# Editing a nanobody against a plasmid stabilization protein

The surface this nanobody covers runs from a beta strand across two helical stretches and the short loop between them. It mixes greasy side chains, exposed backbone and several lysines. It belongs to the target, a plasmid stabilization system protein from Methanomicrobiales. Every structure and binding outcome described here comes from a structure prediction model, with nothing measured in the lab.

Target sequence: MYKLIFSEEALKYLSQIPKKNLVHVKEVISLCLGEYLKKITRRCNKKLLKGSKKRTYRLHISMTHTAFYRIDDENKRVLIDDVMGINQAHSRYGLY

Starting nanobody: EVQLVESGGGLVQPGGSLRLSCAASGRISGIFASAWYRQAPGKGRELVAGINGAGTIDYADSVKGRFTISRDNAKNTLYLQMNSLRPEDTAVYYCVADVVVEVPGEGGLEVLEDYWGQGTLVTVSS

Modelled complex:
């Protein structure tokens, strides 16, 4: 399984949400970017952002949060660049 | 690394009270969220109460109004005051910390790990 690596920005956001929400976000990230990183499942809402400068994906976490990530196959790690609320995420898609 | 040691569990009658303590040691500066979980016999672990880095507290619905989480930063100790205990509160209670660990040689990249105590048994029975 690839190692999950968080940016400072992602960790700052995660430190500010209630613990029960953090638990849910971590569960979805661990499942979808761990066991199902390269598998398709209805439990994981992942999408490659077309035209992104650095092949960036997004993972929807329920109807509340979005994670933006990249896959580093050479070092077997997932780089989680940002986590944010789903409304904020829509305004940020063009920045990746 | 972070070590967590729980204490304060025991046998108590319904309606009674207990106070659990969780002493943290080691690289505690990396802790950004803390929580109490419990696991009843034959069940999965469930979140009981948590504190995030901003000091925001949340509780499971089943314990709201009866349990109070608190933190003493000078002693690096997390508490769970449990009042009006019920038989369904019987479980092993675990202290958990979410810890940020820097990746060696990878500046600006960090791993999020959780550390667990050994657990303390709370039995609520006549």
């Amino acid at each position: 399984m690839y190692k999950l690596i968080f940016s400072e920005e992602a960790l700052k956001y995660l430190s500010q949400i209630p613990k029960k929400n953090l638990v849910h976000v971590k569960e979805v990230i661990s499942l979808c970017l761990g066991e199902y990183l390269k598998k398709i499942t209805r439990r994981c809402n992942k999408k490659l952002l077309k035209g992104s400068k650095k092949r960036t994906y997004r993972l929807h976490i329920s109807m509340t949060h979005t994670a933006f990530y990249r896959i580093d196959d050479e070092n077997k790690r997932v780089l989680i660049d940002d986590v944010m609320g789903i409304n904020q995420a829509h305004s940020r898609y063009g920045l990746y | 690394e972070v070590q967590l040691v729980e204490s304060g569990g025991g046998l108590v009658q319904p309606g009674g009270s207990l106070r659990l303590s969780c002493a943290a040691s080691g690289r505690i500066s990396g802790i950004f969220a803390s929580a109490w979980y419990r696991q009843a016999p034959g069940k999965g672990r469930e979140l009981v109460a948590g504190i995030n880095g901003a000091g925001t507290i949340d509780y499971a619905d089943s314990v709201k109004g009866r349990f109070t989480i608190s933190r003493d930063n000078a002693k690096n100790t997390l508490y769970l005051q449990m009042n009006s205990l019920r038989p369904e509160d019987t479980a092993v209670y675990y202290c958990v910390a979410d810890v940020v660990v820097e990746v060696p040689g990878e500046g600006g990249l960090e791993v999020l790990e959780d550390y667990w105590g050994q657990g303390t048994l709370v039995t609520v029975s006549s």

Residues are numbered sequentially along each chain, without an antibody numbering scheme. Each step edits the nanobody and compares the variant with the template, the best design up to that point.

## Step 1: p.Ala54Gln/p.Leu112Ile

Ala54, in the binder's CDR2 loop, grazes target Ser15, while Leu112 in CDR3 rests on target Phe6 and Lys26. The pair of edits is predicted to strengthen binding, and this variant becomes the template.

Gln54 now lies against target Gln16, and Ile112 keeps Phe6 while trading Lys26 for Leu11. Either the longer polar side chain or the more hydrophobic set of neighbors could account for the gain.

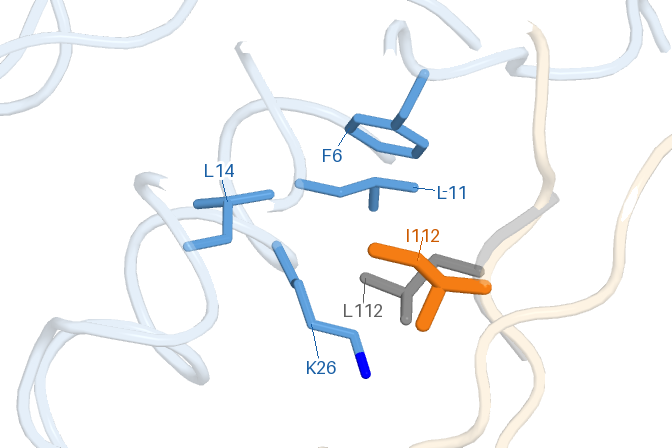
The p.Leu112Ile edit beside target Phe6, Leu11, Leu14 and Lys26, with the old side chain gray, the new one orange and target residues blue. These views use one predicted model apiece and draw its polar contacts as dashes; the description keeps to bonds found in a majority of the models.

## Step 2: p.Glu110Trp/p.Asp114Tyr

Two CDR3 acids become aromatics. Glu110 touches target Leu11 and shares a backbone hydrogen bond with Phe6, and Asp114 forms a salt bridge with target Lys26. Predicted affinity falls sharply, so the template stays.

The variant has no reliable placement on the target. The added bulk or the lost charge pair may be responsible, but there are no contacts to check.

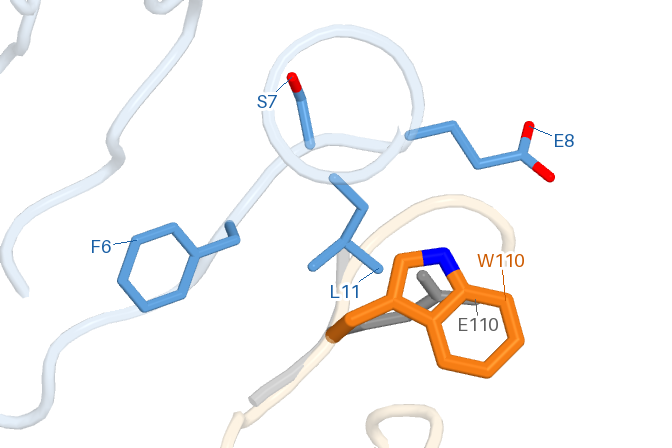
The p.Glu110Trp edit with target Phe6, Ser7, Glu8 and Leu11.

## Step 3: p.Asn52Leu

Asn52 in CDR2 hydrogen-bonds to the target backbone at Gln16 and Ile17. With leucine in its place, the modelled interface deteriorates badly, and the edit is dropped.

The prediction settles on no clear binding mode. Leucine is close to asparagine in size but its side chain cannot hydrogen-bond, which suggests that the amide matters here.

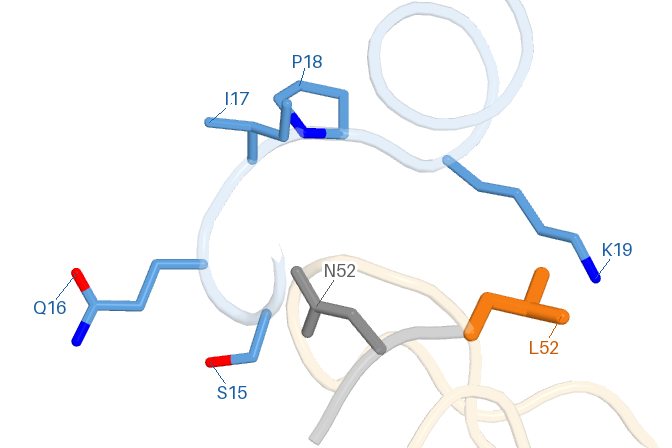
The p.Asn52Leu edit beside the target stretch from Ser15 to Lys19.

## Step 4: p.Val103Gly

Val103 in CDR3 only brushes target Ile5. Removing its side chain leaves predicted affinity about level, and the template is kept.

Gly103 makes no lasting contact, but neighboring Pro104 now meets target Lys3. The valine probably contributes little, or the new contact offsets its loss.

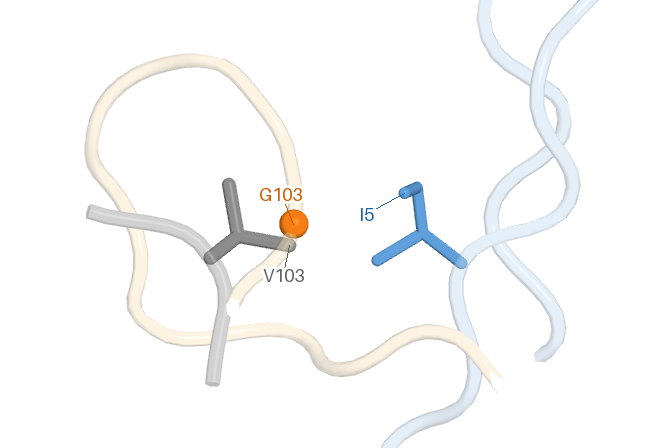
The p.Val103Gly edit next to target Ile5.

## Step 5: p.Phe32Tyr/p.Leu109Val

Phe32 in CDR1 sits against target Leu14, Ser15 and Leu22, and Leu109 in CDR3 covers target Ile5. Together, the edits are predicted to destabilize the complex severely, and neither is retained.

No trustworthy pose emerges. A hydroxyl may be costly to bury among leucines, or the shorter, beta-branched valine may fit the strand poorly. This step cannot separate the two.

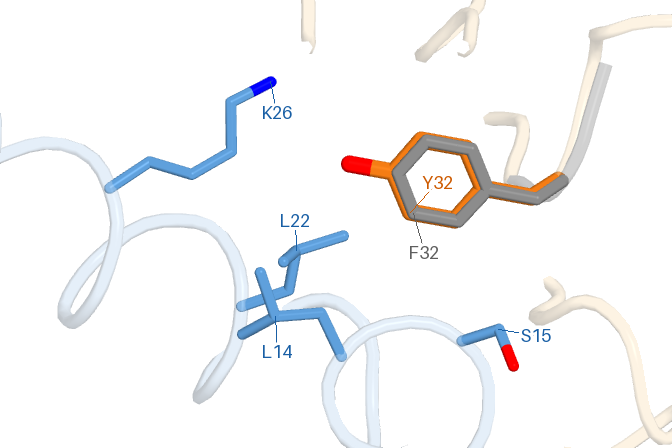
The p.Phe32Tyr edit among target Leu14, Ser15, Leu22 and Lys26.

## Step 6: p.Glu110Tyr

Binder Glu110, which bonds to the backbone of target Phe6 and leans on Leu11, now changes alone. The modelled interaction gets much stronger, making this the new template.

Tyr110 preserves both contacts and also lies against target Glu8. In the starting design, Glu110 sits close to that same acid, so tyrosine plausibly relieves charge repulsion while offering a broad ring for packing.

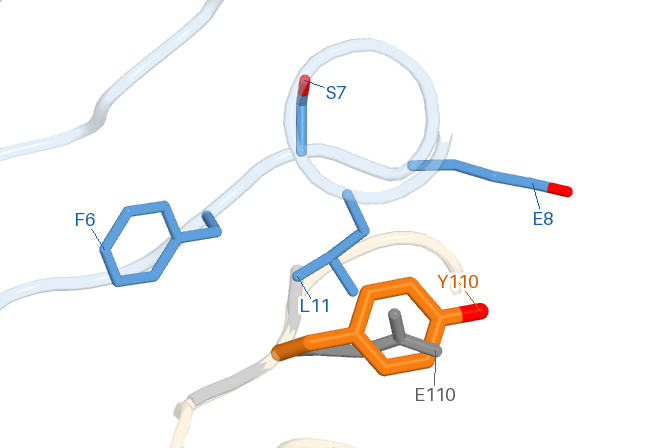
The p.Glu110Tyr edit with target Phe6, Ser7, Glu8 and Leu11.

## Step 7: p.Ala33Trp

Ala33 in CDR1 is just within reach of target Lys19 and Leu22. Tryptophan here is predicted to weaken binding greatly, so alanine stays.

The nanobody can no longer be placed with confidence. A likely explanation is that a large ring does not fit against this helix without disturbing the surrounding interface.

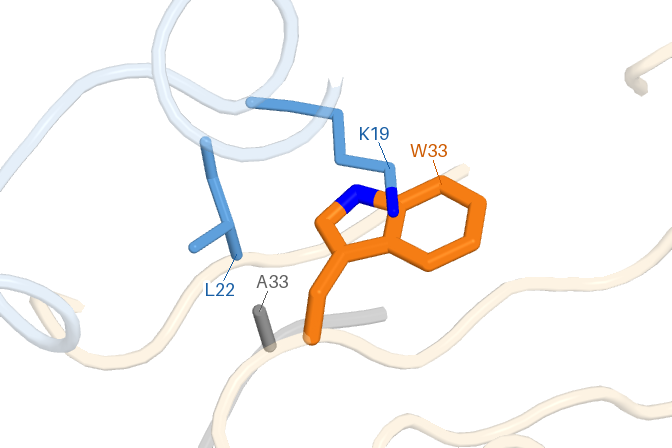
The p.Ala33Trp edit facing target Lys19 and Leu22.

## Step 8: p.Ile112Val/p.Asp114Gln

In the template's CDR3, Ile112 contacts target Phe6 and Leu11, while Asp114 now only skims target Lys26. The modelled interface deteriorates sharply, and the pair is discarded.

Val112 holds Phe6 but loses Leu11, and Gln114 hardly reaches target Lys19 and Lys26. In CDR2, Asn52 and Gln54 gain hydrogen bonds to the backbone of target Ser15, and Asn52 leans on Ile17. These apparently cannot make up for the thinner hydrophobic packing, the missing negative charge, or both.

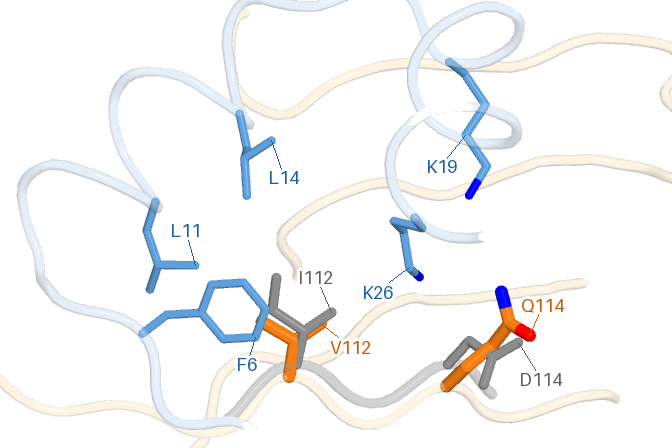
The p.Ile112Val/p.Asp114Gln edits with target Phe6, Leu11, Leu14, Lys19 and Lys26.

## Step 9: p.Phe32Ile

Binder Phe32 currently touches target Ser15 and Leu22. With isoleucine, the modelled interaction is about as strong as before, and the template does not change.

Ile32 reaches the same residues. Elsewhere, binder Asn52 meets Ser15 and Asp114 regains its salt bridge to target Lys26. A sizeable hydrophobic side chain seems sufficient at position 32, even without a ring.

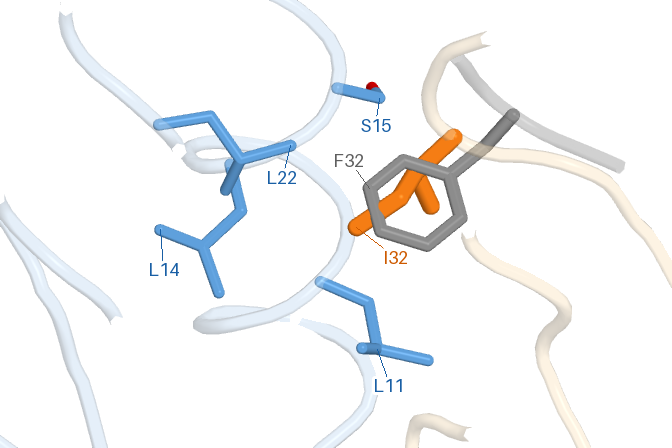
The p.Phe32Ile edit among target Leu11, Leu14, Ser15 and Leu22.

## Step 10: p.Leu109Thr/p.Asp114Gly

Binder Leu109 rests on target Ile5, and Asp114 makes glancing contact with target Lys26. Predicted affinity falls, and both edits are set aside.

Thr109 still touches Ile5, while Gly114 has no stable partner. Threonine offers less greasy surface, and glycine removes a charge and may loosen the loop, so either could explain the loss.

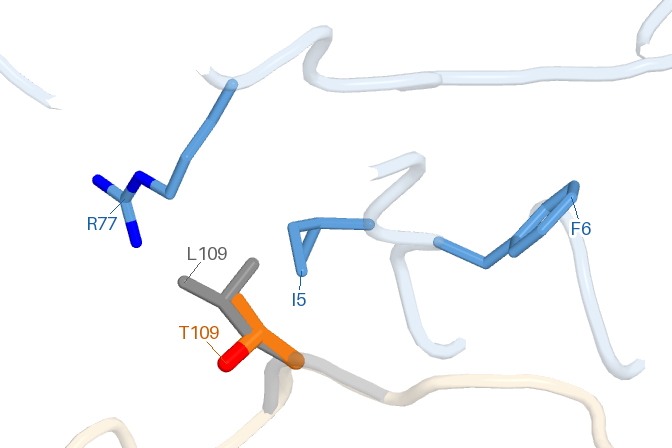
The p.Leu109Thr edit near target Ile5, Phe6 and Arg77.

## Step 11: p.Asn52Leu

This edit returns on a template that now carries Tyr110, with Asn52 still bonded to the backbone of target Gln16 and Ile17. Again it is predicted to destabilize the complex greatly, and asparagine remains.

This time there is a pose to inspect. Leu52 lies against target Lys19 and Leu22, while binder Ala35, Leu47 and Gln54 lose their respective contacts with target Lys19, Lys20 and Gln16. The asparagine's hydrogen bonds appear to position this whole region.

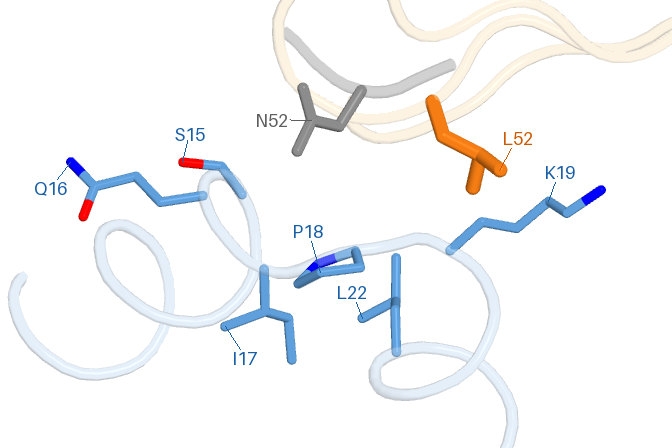
The p.Asn52Leu edit with target Ser15 through Lys19, and Leu22.

## Step 12: p.Ile51Leu/p.Val100Ile

Ile51 in CDR2 lies at the fringe of target Lys19, and Val100 in CDR3 contacts target Leu11. The edits have little effect on predicted affinity and are not carried forward.

Leu51 and Ile100 reproduce the old contacts, as might be expected from swaps between similar hydrophobic side chains.

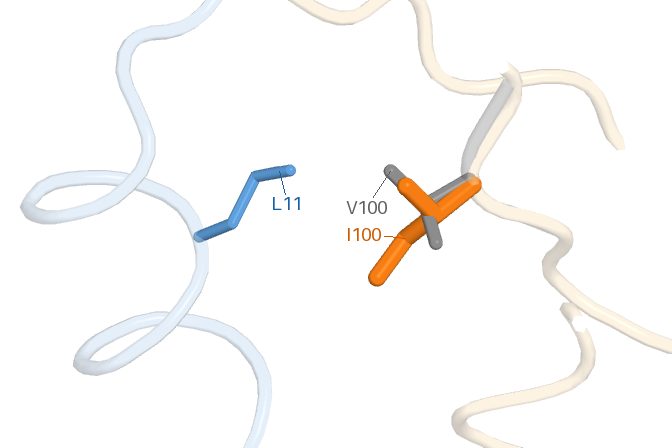
The p.Val100Ile edit beside target Leu11.

## Step 13: p.Phe32Thr/p.Tyr110Phe

Binder Phe32 meets target Ser15 and Leu22, while Tyr110 covers target Glu8 and Leu11 and pairs with the Phe6 backbone. The modelled interaction gets far weaker, so the template stands.

Phe110 keeps the tyrosine's contacts, but Thr32 loses Leu22. New contacts from binder Ala33, Asn52 and Asp114 to target Lys19, Ile17 and Lys26, respectively, do not compensate. The small, polar threonine is the likelier cause, though a role for the tyrosine hydroxyl cannot be excluded.

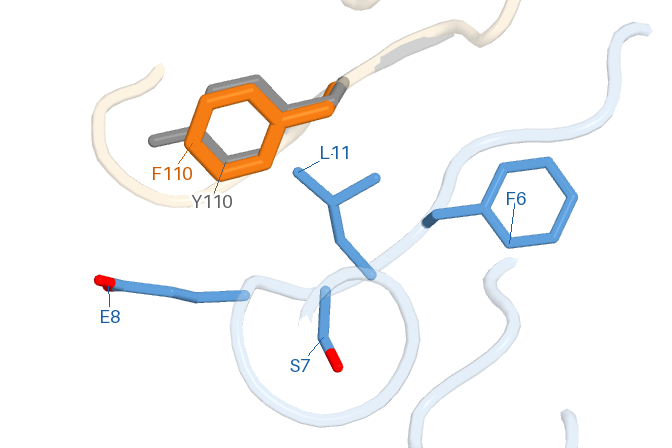
The p.Tyr110Phe edit with target Phe6, Ser7, Glu8 and Leu11.

## Step 14: p.Gln54His/p.Val111Gln

Binder Gln54 lies against target Gln16, and Val111 against target Lys3. The modelled interface is neither clearly better nor worse, leaving the template in place.

His54 keeps Gln16 and adds a hydrogen bond to the backbone of target Ser15, while Gln111 shifts to target Ile5. Both positions may be tolerant, or the effects may cancel.

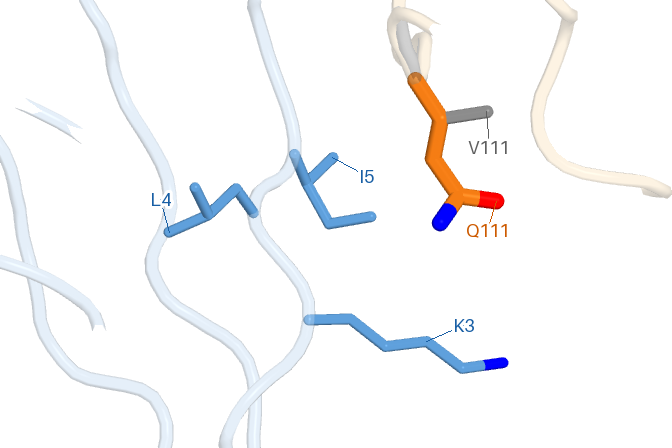
The p.Val111Gln edit alongside target Lys3, Leu4 and Ile5.

## Step 15: p.Val100Ala/p.Glu102Pro

In CDR3, Val100 touches target Leu11, and Glu102 has no consistent target partner. Predicted affinity rises, and both edits enter the template.

Ala100 still reaches Leu11, Pro102 makes no lasting contact, and binder Phe32 now touches Leu11 too. Alanine may leave room for that ring, or proline may stiffen the loop in a useful shape. Neither edit is tested alone.

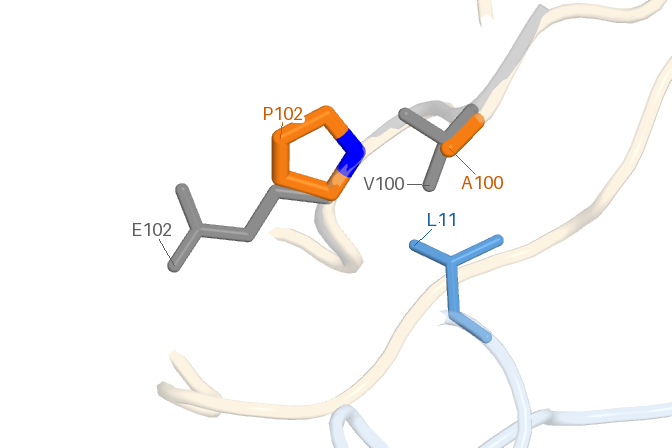
The p.Val100Ala/p.Glu102Pro edits with target Leu11.

## Step 16: p.Asn52Phe/p.Leu109Val

Binder Asn52 bonds to the target backbone at Gln16 and Ile17, and Leu109 sits on target Ile5. This combination is predicted to weaken binding drastically and is dropped.

Val109 keeps Ile5. Phe52 rests on target Lys19 without the hydrogen bonds, binder Ala35 loses Lys19, and framework Leu47 loses both Lys19 and Lys20. The resemblance to step 11 points toward position 52, although valine may contribute.

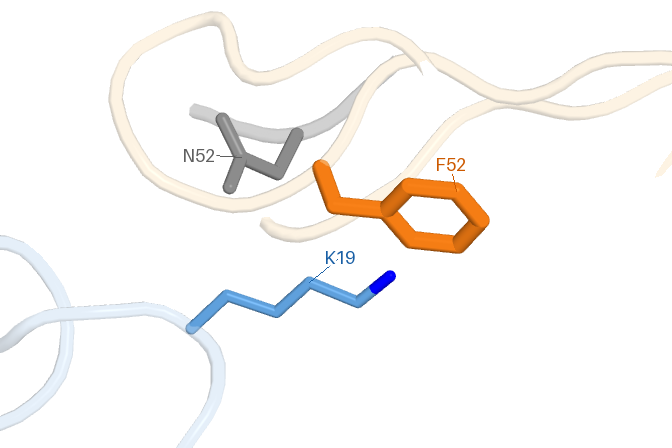
The p.Asn52Phe edit near target Lys19, with the old binder laid onto the new pose.

## Step 17: p.Ala33Tyr/p.Asp58Asn

Binder Ala33 lightly touches target Lys19 and Leu22. Asp58 in CDR2 nestles against target Lys19 and Lys20 and hydrogen-bonds to their backbone. The modelled interface deteriorates severely, and the template is retained.

Tyr33 presses on Lys19 and Leu22, but Asn58 loses steady contact with the target. Binder Gly53 gains a backbone bond to target Ser15, while Phe32, Ala35 and Leu47 lose target Leu14, Lys19 and Lys20, respectively. The ring may wedge the surfaces apart, and a neutral amide may suit the backbone NH groups at the start of a helix less well than a carboxylate.

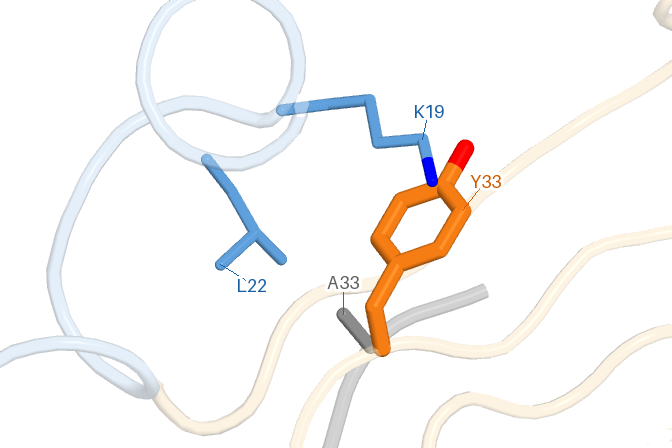
The p.Ala33Tyr edit facing target Lys19 and Leu22.

## Step 18: p.Asp98Glu/p.Ile112Leu

Asp98 in CDR3 forms salt bridges with target Lys19 and Lys26 and touches Leu22, while Ile112 spans target Phe6 and Leu11. The modelled interaction gets weaker, so neither edit is kept.

Glu98 retains the salt bridges but leans on Lys19 instead of Leu22, and Leu112 loses Leu11. Binder Asn52 gains contact with target Ile17, and Gly53 a backbone bond to Ser15. As in step 8, losing Leu11 may matter, but the longer acid could also fit less well.

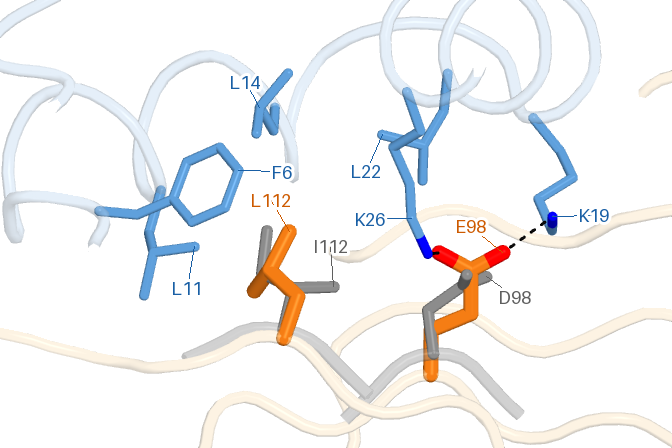
The p.Asp98Glu/p.Ile112Leu edits with target Phe6, Leu11, Leu14, Lys19, Leu22 and Lys26.

## The final design: p.Ala54Gln/p.Val100Ala/p.Glu102Pro/p.Glu110Tyr/p.Leu112Ile

The best variant in the series is the template from step 15, which also carries the edits from steps 1 and 6. It is predicted to bind far more strongly than the start, and its interface is modelled with confidence.

Final nanobody: EVQLVESGGGLVQPGGSLRLSCAASGRISGIFASAWYRQAPGKGRELVAGINGQGTIDYADSVKGRFTISRDNAKNTLYLQMNSLRPEDTAVYYCVADVAVPVPGEGGLYVIEDYWGQGTLVTVSS

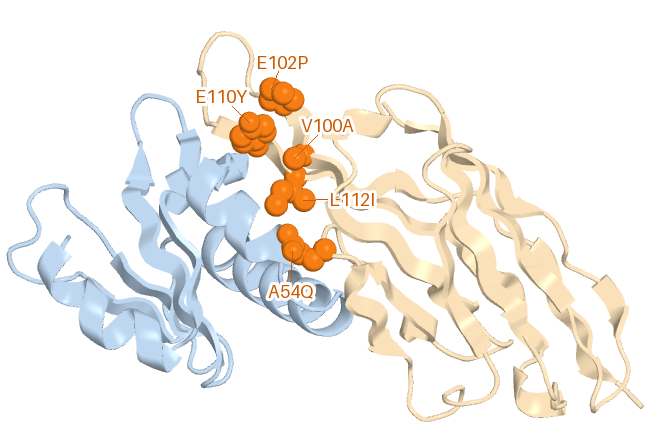
The whole final complex, with the target pale blue, the binder pale orange and side chains that differ from the start as orange spheres.

## What this target wants from a binder

Along the target's strand and first helix, the predictions favor backbone pairing supported by hydrophobic packing. Binder Tyr110 and Gly108 bond to the backbone of target Phe6 and Glu8, Leu109 covers Ile5, and Ile112 spans Phe6 and Leu11. Tyrosine in place of an acid at 110 is the clearest single gain. Nearby, binder position 32 appears to need a substantial nonpolar side chain, phenylalanine or isoleucine, that reaches target Leu22.

Around the loop and lysine-rich helix, the favored designs keep short polar side chains: binder Asn52 and Asp58 for the exposed backbone, and Asp98 for target Lys19 and Lys26. Binder positions 51, 54, 100, 103 and 111 seem more accommodating.

The predictions argue against hydrophobic replacements for binder Asn52 and large rings at position 33. Variants that put a polar group at 32, shrink 109 or 112, or remove the acid at 58 or 114 also fare worse, though those warnings rest on paired edits.